Student: Our target is an HTH marR-type domain-containing protein from an unclassified Sphingorhabdus: MSRAAAASLGELNRGLAKIGLRHSDVSLLILVQANPRITQSDAGKLLDIQRANMVPLVSRLLELSLISKEPVDGRSQGLLLTSKGKKILKEAQAVVDHHEVKLLLSIPERLRPHLLPILHALWDSGRSKTG

The starting minibinder is: SLNIEPVARFGRRFHFLAALLELREVLERNPDAGPDDPDVVRVLESAREPARRSRDALRRRAERLQQ

Structure prediction before any mutation:
């Protein structure tokens, strides 16, 4: 992880800590919202999180009542967001939005026009307004 | 089928924030740096590839799960 990426993770996690979350918590909540009943194993593989790290992550979110488990078939359990989980995810989005605006405003106005093409490329490269 | 786009979008925002932090550090060292400054150019160019690479890796992992 680059130095800038590590610093970004640290600042983001400090902001999210105010609502009791970390970047990895938010990533899992987003994935579960988009894919109801995804299994813990599949979520871990998709997010590239080792099984040993997924177990405490999921246990923590269960204890916080942000997710629930439901049977998917005879042996597997899928993950769902609770109402509390959906609410906290909206709060996490607001934390990220606030942090982004704060950083953008810290950049001198003379440079901001040169940031817009990068933002558009990042937002547009896999984003749809409907999806 | 797996919907990865919301996670990919979150990842792109993370990389953009990293670029902004790095740019701020460049400006702390050189407050008069303009858009043509080599360090500014380097930071802005470096932001695009990690986000693209991360999204592509996520897509490949999703495809393997859907086999």
């Amino acid at each position: 992880m680059s130095r800038a990426a590590a610093a970004s993770l640290g600042e983001l996690n400090r902001g999210l800590a105010k609502i009791g979350l970390r970047h990895s918590d938010v990533s899992l909540l987003i994935l579960v919202q988009a894919n109801p009943r995804i299994t813990q194993s599949d979520a871990g593989k998709l997010l590239d999180i080792q099984r040993a790290n997924m177990v405490p992550l999921v246990s923590r979110l269960l204890e916080l009542s942000l997710i629930s488990k439901e049977p998917v078939d005879g042996r597997s359990q899928g993950l769902l967001l609770t109402s509390k989980g959906k609410k906290i995810l909206k709060e996490a989005q607001a934390v990220v939005d606030h942090h982004e605006v704060k950083l953008l405003l810290s950049i001198p106005e003379r440079l901001r026009p040169h940031l817009l093409p990068i933002l558009h490329a990042l937002w547009d490269s896999g984003r749809s307004k409907t999806g | 089928s797996l919907n990865i786009e919301p996670v990919a979008r979150f990842g792109r925002r993370f990389h953009f924030l990293a670029a902004l932090l790095e740019l701020r550090e460049v400006l702390e060292r050189n407050p008069d740096a303009g858009p043509d400054d080599p360090d500014v150019v380097r930071v802005l160019e470096s932001a695009r590839e990690p986000a693209r690479r991360s999204r592509d890796a996520l897509r490949r992992r999703a495809e393997r799960l859907q086999q």

Where do they meet?

Tutor: The binder's first helix lies along target helices bearing hydrophobic residues such as Ile30, Leu103 and Leu122, with Asp97 and Glu100 nearby. Its connecting loop reaches target Arg110, and its second helix reaches target Leu46. Every structure and binding effect here is computed, not measured. Each variant is compared with the parent, the best design so far.

Student: Binder Phe16 touches target Glu100, Ile118, Leu119 and Leu122, and Arg61 hydrogen-bonds to the target's Leu46 backbone. Could Phe16 to Leu with Arg61 to Phe weaken the interaction?

Tutor: Yes, predicted binding falls sharply. Leu16 gains target Trp123 but loses Glu100 and Ile118, and Phe61 cannot make the hydrogen bond. Either loss could be responsible.

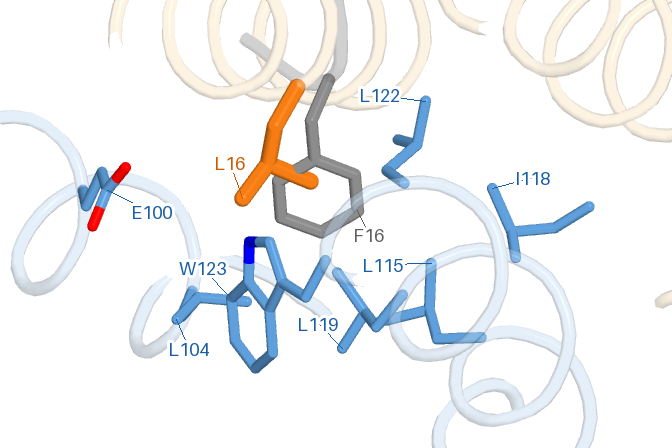
Phe16 to Leu near target Ile118, Leu119 and Leu122, with the old side chain gray, the new orange and target residues blue. Dashes in these pictures mark polar contacts in a single prediction; the text counts only contacts that most of the models share.

Student: Binder Arg9 touches target Trp123, and Arg13 forms salt bridges with target Asp97 and Glu100. Does Arg9 to Phe with Arg13 to Thr enhance affinity?

Tutor: No, modelled affinity is comparable, so the parent stays. Phe9 keeps the Trp123 contact, and Thr13 hydrogen-bonds to Glu100, perhaps offsetting the lost salt bridges.

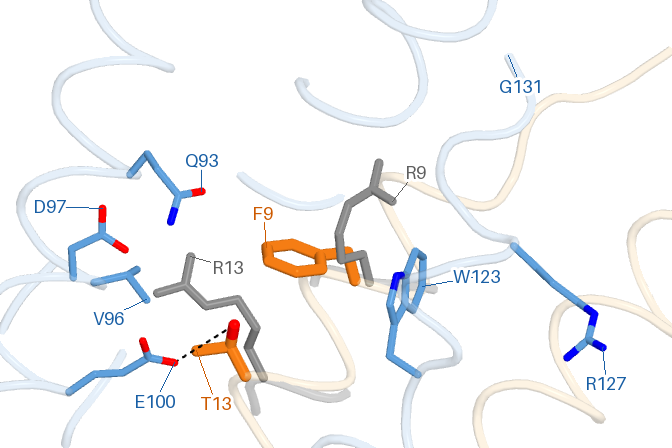
Arg13 to Thr and Arg9 to Phe near target Asp97, Glu100 and Trp123.

Student: The backbone of binder Ala33 hydrogen-bonds to target Arg110, and Ala47 grazes target Leu122. Ala33 to Gln with Ala47 to Met: keep, cut, or indifferent?

Tutor: Cut; predicted binding worsens. Gln33 keeps the backbone bond and Met47 reaches target Ile118. Binder Ala18 loses target Ala4, but the contacts offer no clear explanation.

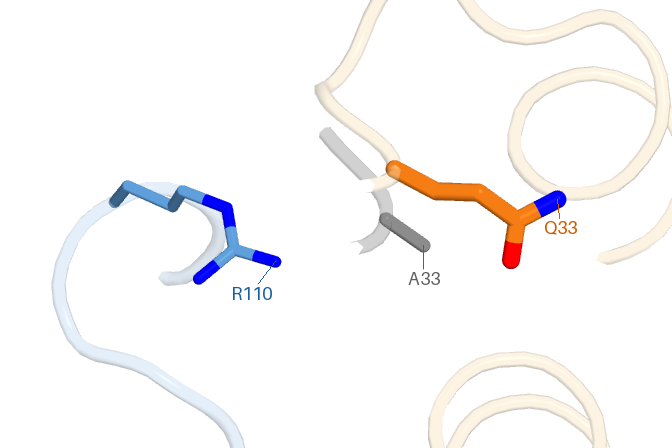
Ala33 to Gln beside target Arg110.

Student: Binder Leu2 touches target Asn35, and Leu17 meets target His99, Glu100 and Leu103. Could Leu2 to Met with Leu17 to Ile weaken binding?

Tutor: Yes, it likely does. Met2 moves to target Ile38 and Asp42, while Ile17 keeps the same partners. Isoleucine branches near the backbone and may fit the helix less comfortably.

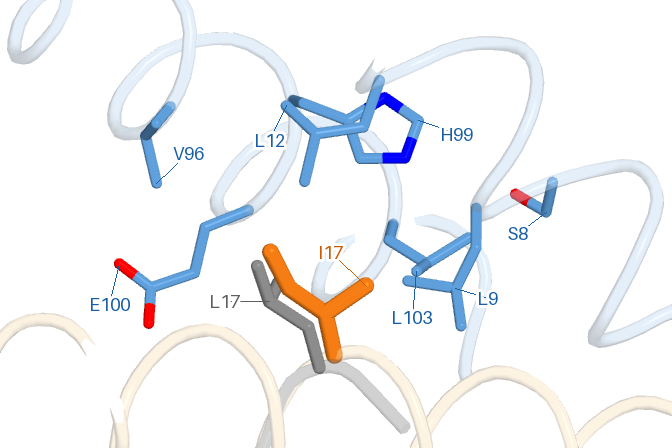
Leu17 to Ile near target His99, Glu100 and Leu103.

Student: On the second helix, Arg55 hydrogen-bonds to target Ser125, and Leu65 rests against target Asp42, Lys45 and Leu46. Does Arg55 to Lys with Leu65 to Arg raise affinity?

Tutor: No, computed affinity is diminished. Neither new residue holds a steady target contact. Arginine probably suits the spot beside Lys45 and Leu46 poorly, bringing like charge and less hydrophobic surface.

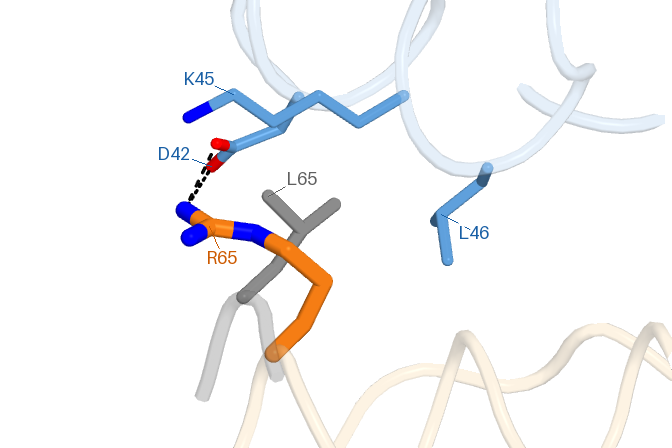
Leu65 to Arg near target Asp42, Lys45 and Leu46.

Student: Binder Arg9 lies against target Trp123, and Arg48 only brushes target Ile118. What is your call on Arg9 to Met with Arg48 to Asp?

Tutor: Keep; predicted binding improves, making this the parent. Met9 settles against target Leu122 and Gly126, while Asp48 makes no lasting contact. Nonpolar packing or reduced positive charge could be helping.

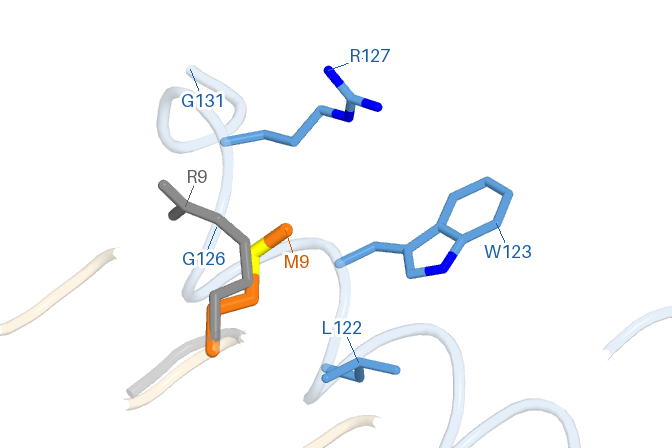
Arg9 to Met near target Leu122, Trp123 and Gly126.

Student: Binder Val7 touches target Ile30 and Leu31, and Ala18 touches target Ala4 and Ala5. Could Val7 to Met with Ala18 to Gln weaken the interaction?

Tutor: Yes, that is the prediction. Met7 trades its partners for target Leu47, and Gln18 retains only Ala5. The longer side chains may not fit these close contacts.

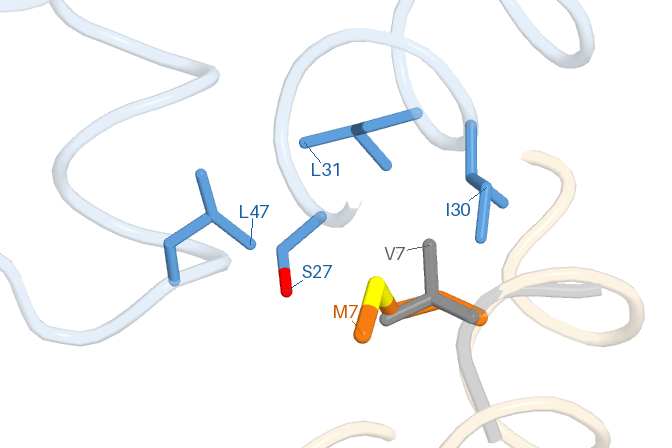
Val7 to Met near target Ile30, Leu31 and Leu47.

Student: Binder Leu21 contacts target Ala7, Ser8, Glu11 and Leu103, while Arg55 now has no steady partner. Does Leu21 to Val with Arg55 to Val enhance affinity?

Tutor: Yes, modelled affinity rises, and both carry forward. Val21 keeps Ser8 and Leu103, Val55 has no partner either, and binder Glu22 reaches target Ala4. The smaller residue at 21 may let the helix settle, though the contacts leave the cause uncertain.

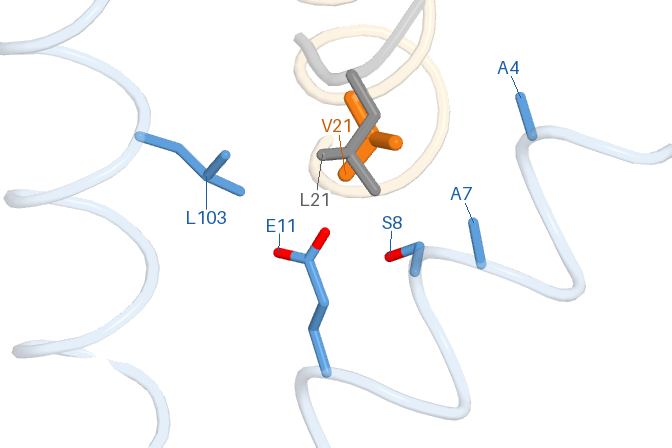
Leu21 to Val near target Ser8, Glu11 and Leu103.

Student: Binder Phe10 sits against target His23, Val26, Ser27 and Ile30, and Leu17 against target His99, Glu100 and Leu103. Keep or cut Phe10 to Trp with Leu17 to Met?

Tutor: Keep; computed binding improves, giving a new parent. Trp10 retains its neighbors, adds target Val96 and hydrogen-bonds to His23 and Ser27. Met17 leaves His99 but reaches target Leu12 and Val96. Tryptophan's ring offers a donor that phenylalanine lacks, and flexible methionine may fill space that leucine and isoleucine miss. Either could contribute.

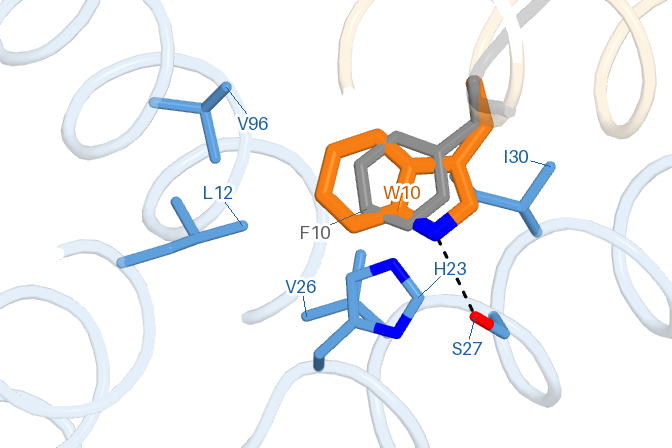
Phe10 to Trp near target His23, Ser27, Ile30 and Val96.

Student: Binder Arg12 touches target Leu122 and Ser125, and Arg24 pairs with target Glu11. Could Arg12 to Gly with Arg24 to Gln weaken binding?

Tutor: Yes, it likely weakens it. Gly12 scarcely reaches Leu122, and Gln24 swaps the salt bridge for a hydrogen bond to target Ser106. Glycine may also destabilize the helix.

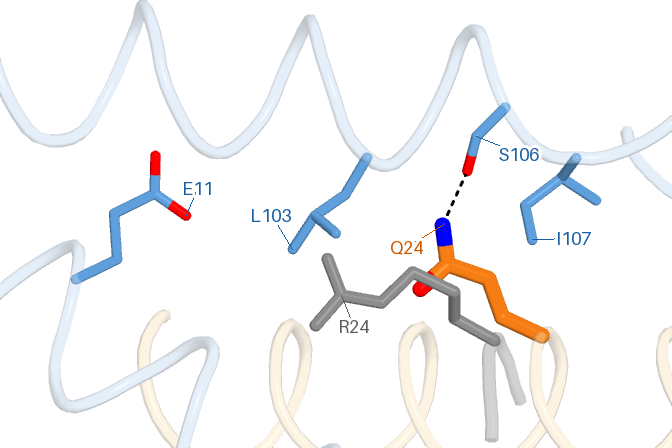
Arg24 to Gln near target Glu11 and Ser106.

Student: Binder Val7 touches target Leu31, and Leu44 touches target Ile118. Does Val7 to Ala with Leu44 to Ile improve affinity?

Tutor: No, it is predicted to be comparable, so the parent stands. Ala7 makes only glancing contact, and Ile44 shifts to target Leu115. A similarly sized hydrophobic residue seems tolerated at 44.

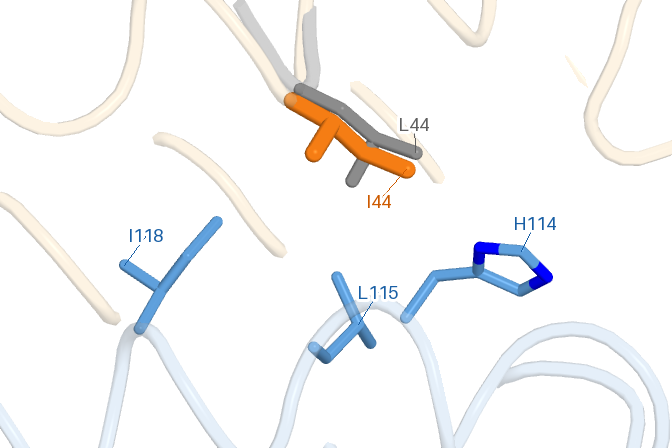
Leu44 to Ile near target Leu115 and Ile118.

Student: Binder Met9 meets target Leu122 and Gly126, and Leu27 meets target Pro108 and Leu111. Your call on Met9 to Phe with Leu27 to Glu?

Tutor: Indifferent; modelled binding is flat, and neither is adopted. Phe9 turns to target Trp123. Glu27 keeps its neighbors and adds a salt bridge to target Arg110, which may merely repay the cost of partly burying a charge.

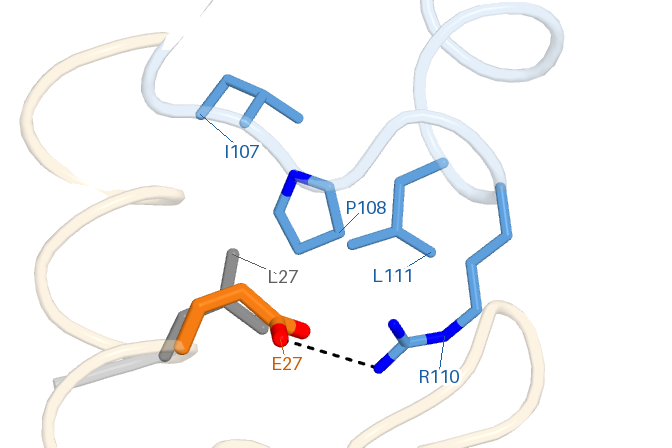
Leu27 to Glu near target Pro108, Arg110 and Leu111.

Student: Binder Arg12 touches target Leu122 and Ser125, while Gly34, in the loop, grazes target Leu111. Could Arg12 to His with Gly34 to Leu weaken the interaction?

Tutor: Yes, the predicted loss is large. His12 keeps only Leu122, and Leu34 adds little contact. The loop may need glycine's backbone freedom, but the contacts hardly explain so large a drop.

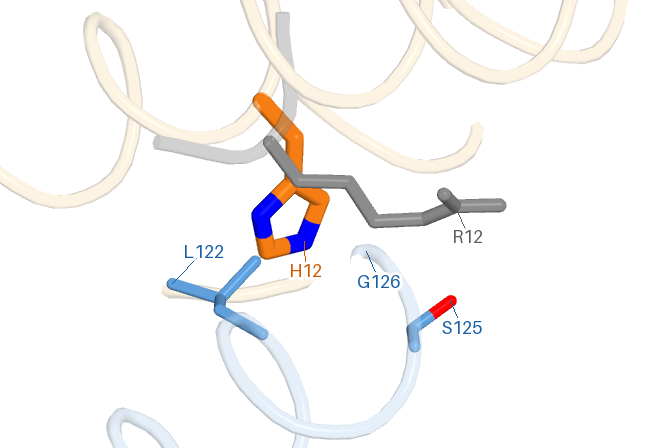
Arg12 to His near target Leu122 and Ser125.

Student: Binder Ala33 bonds to target Arg110 through its backbone, and Leu44 rests on target Ile118. Does Ala33 to Gln with Leu44 to Tyr enhance affinity?

Tutor: No, computed affinity is greatly diminished, and the binder shifts position. Tyr44 moves to target Leu122, the Arg110 bond disappears, and binder Trp10 loses its bond to target Ser27. Gln33 kept its bond in the earlier variant, so tyrosine's bulk is the likelier cause of the shift.

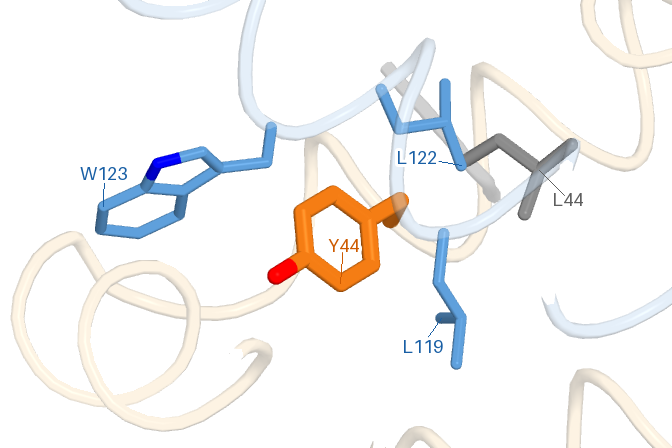
Leu44 to Tyr near target Leu119, Leu122 and Trp123, with the old binder laid onto the new pose.

Student: Binder Pro35 lies against target Leu111 and His114, and Ala62 brushes target Leu46. Keep or cut Pro35 to Ile with Ala62 to Phe?

Tutor: Cut; predicted binding worsens. Ile35 loses Leu111, and Phe62 still only skims Leu46. Proline's rigid ring may help hold the loop against the target.

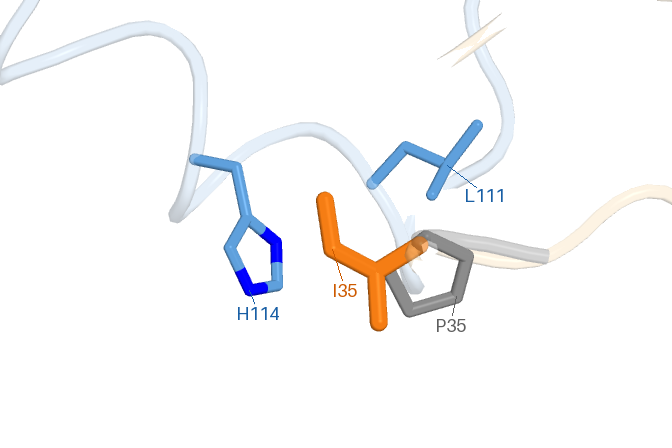
Pro35 to Ile near target Leu111 and His114.

Student: Binder Ala18 touches target Ala5, and Leu44 touches target Ile118. Could Ala18 to Gly with Leu44 to Lys weaken binding?

Tutor: Yes, it likely does. Gly18 gains a backbone bond to target Ser8, while Lys44 leaves Ile118 for target His114. A charge probably suits this hydrophobic patch poorly, and glycine may loosen the helix.

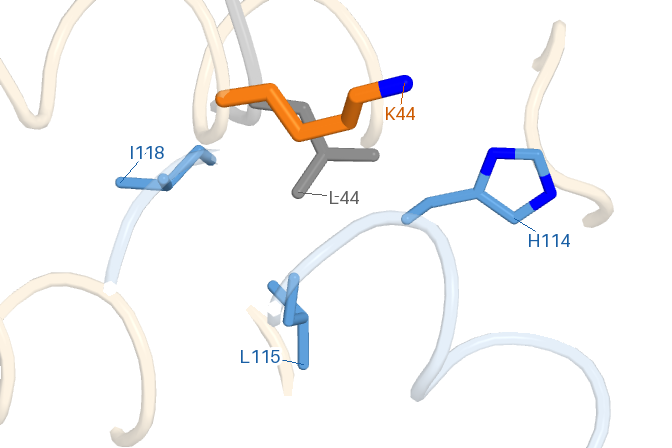
Leu44 to Lys near target His114, Leu115 and Ile118.

Student: Which design is best overall?

Tutor: The one carrying Met9, Trp10, Met17, Val21, Asp48 and Val55. It has a confidently modelled interface and is predicted to bind far better than the start: SLNIEPVAMWGRRFHFMAALVELREVLERNPDAGPDDPDVVRVLESADEPARRSVDALRRRAERLQQ

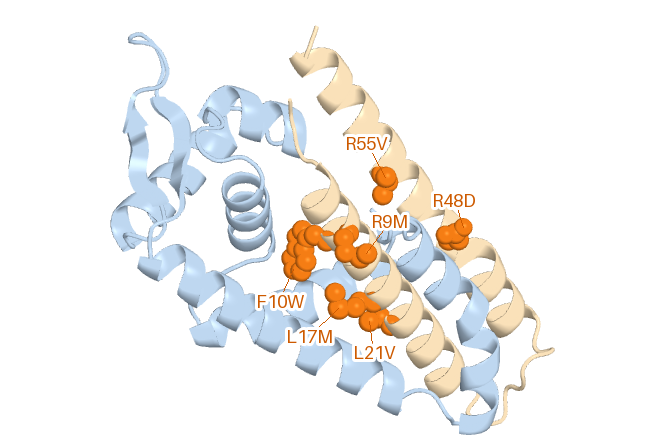
The final complex, with the target pale blue, the binder pale orange and side chains that differ from the start as orange spheres.

Student: So what does this target want from a binder?

Tutor: The changes came in pairs, so individual credit is uncertain, but the predictions favor a largely hydrophobic face on the first helix. That means Trp10 bonding to target His23 and Ser27, aromatic Phe16 against target Ile118 and Leu119, flexible Met17 by target Val96 and Leu103, and compact residues at 7, 18 and 21. Methionine or phenylalanine serves at 9.

Around that face, they favor binder Arg12 by target Leu122, Arg24 paired with target Glu11, Arg61 and Leu65 at target Leu46, and a loop retaining Ala33, Gly34 and Pro35. Binder position 44 suits leucine or isoleucine. They disfavor bulk or charge there, glycine in the first helix, and trading away the contacts of Phe16, Arg61 or Leu65.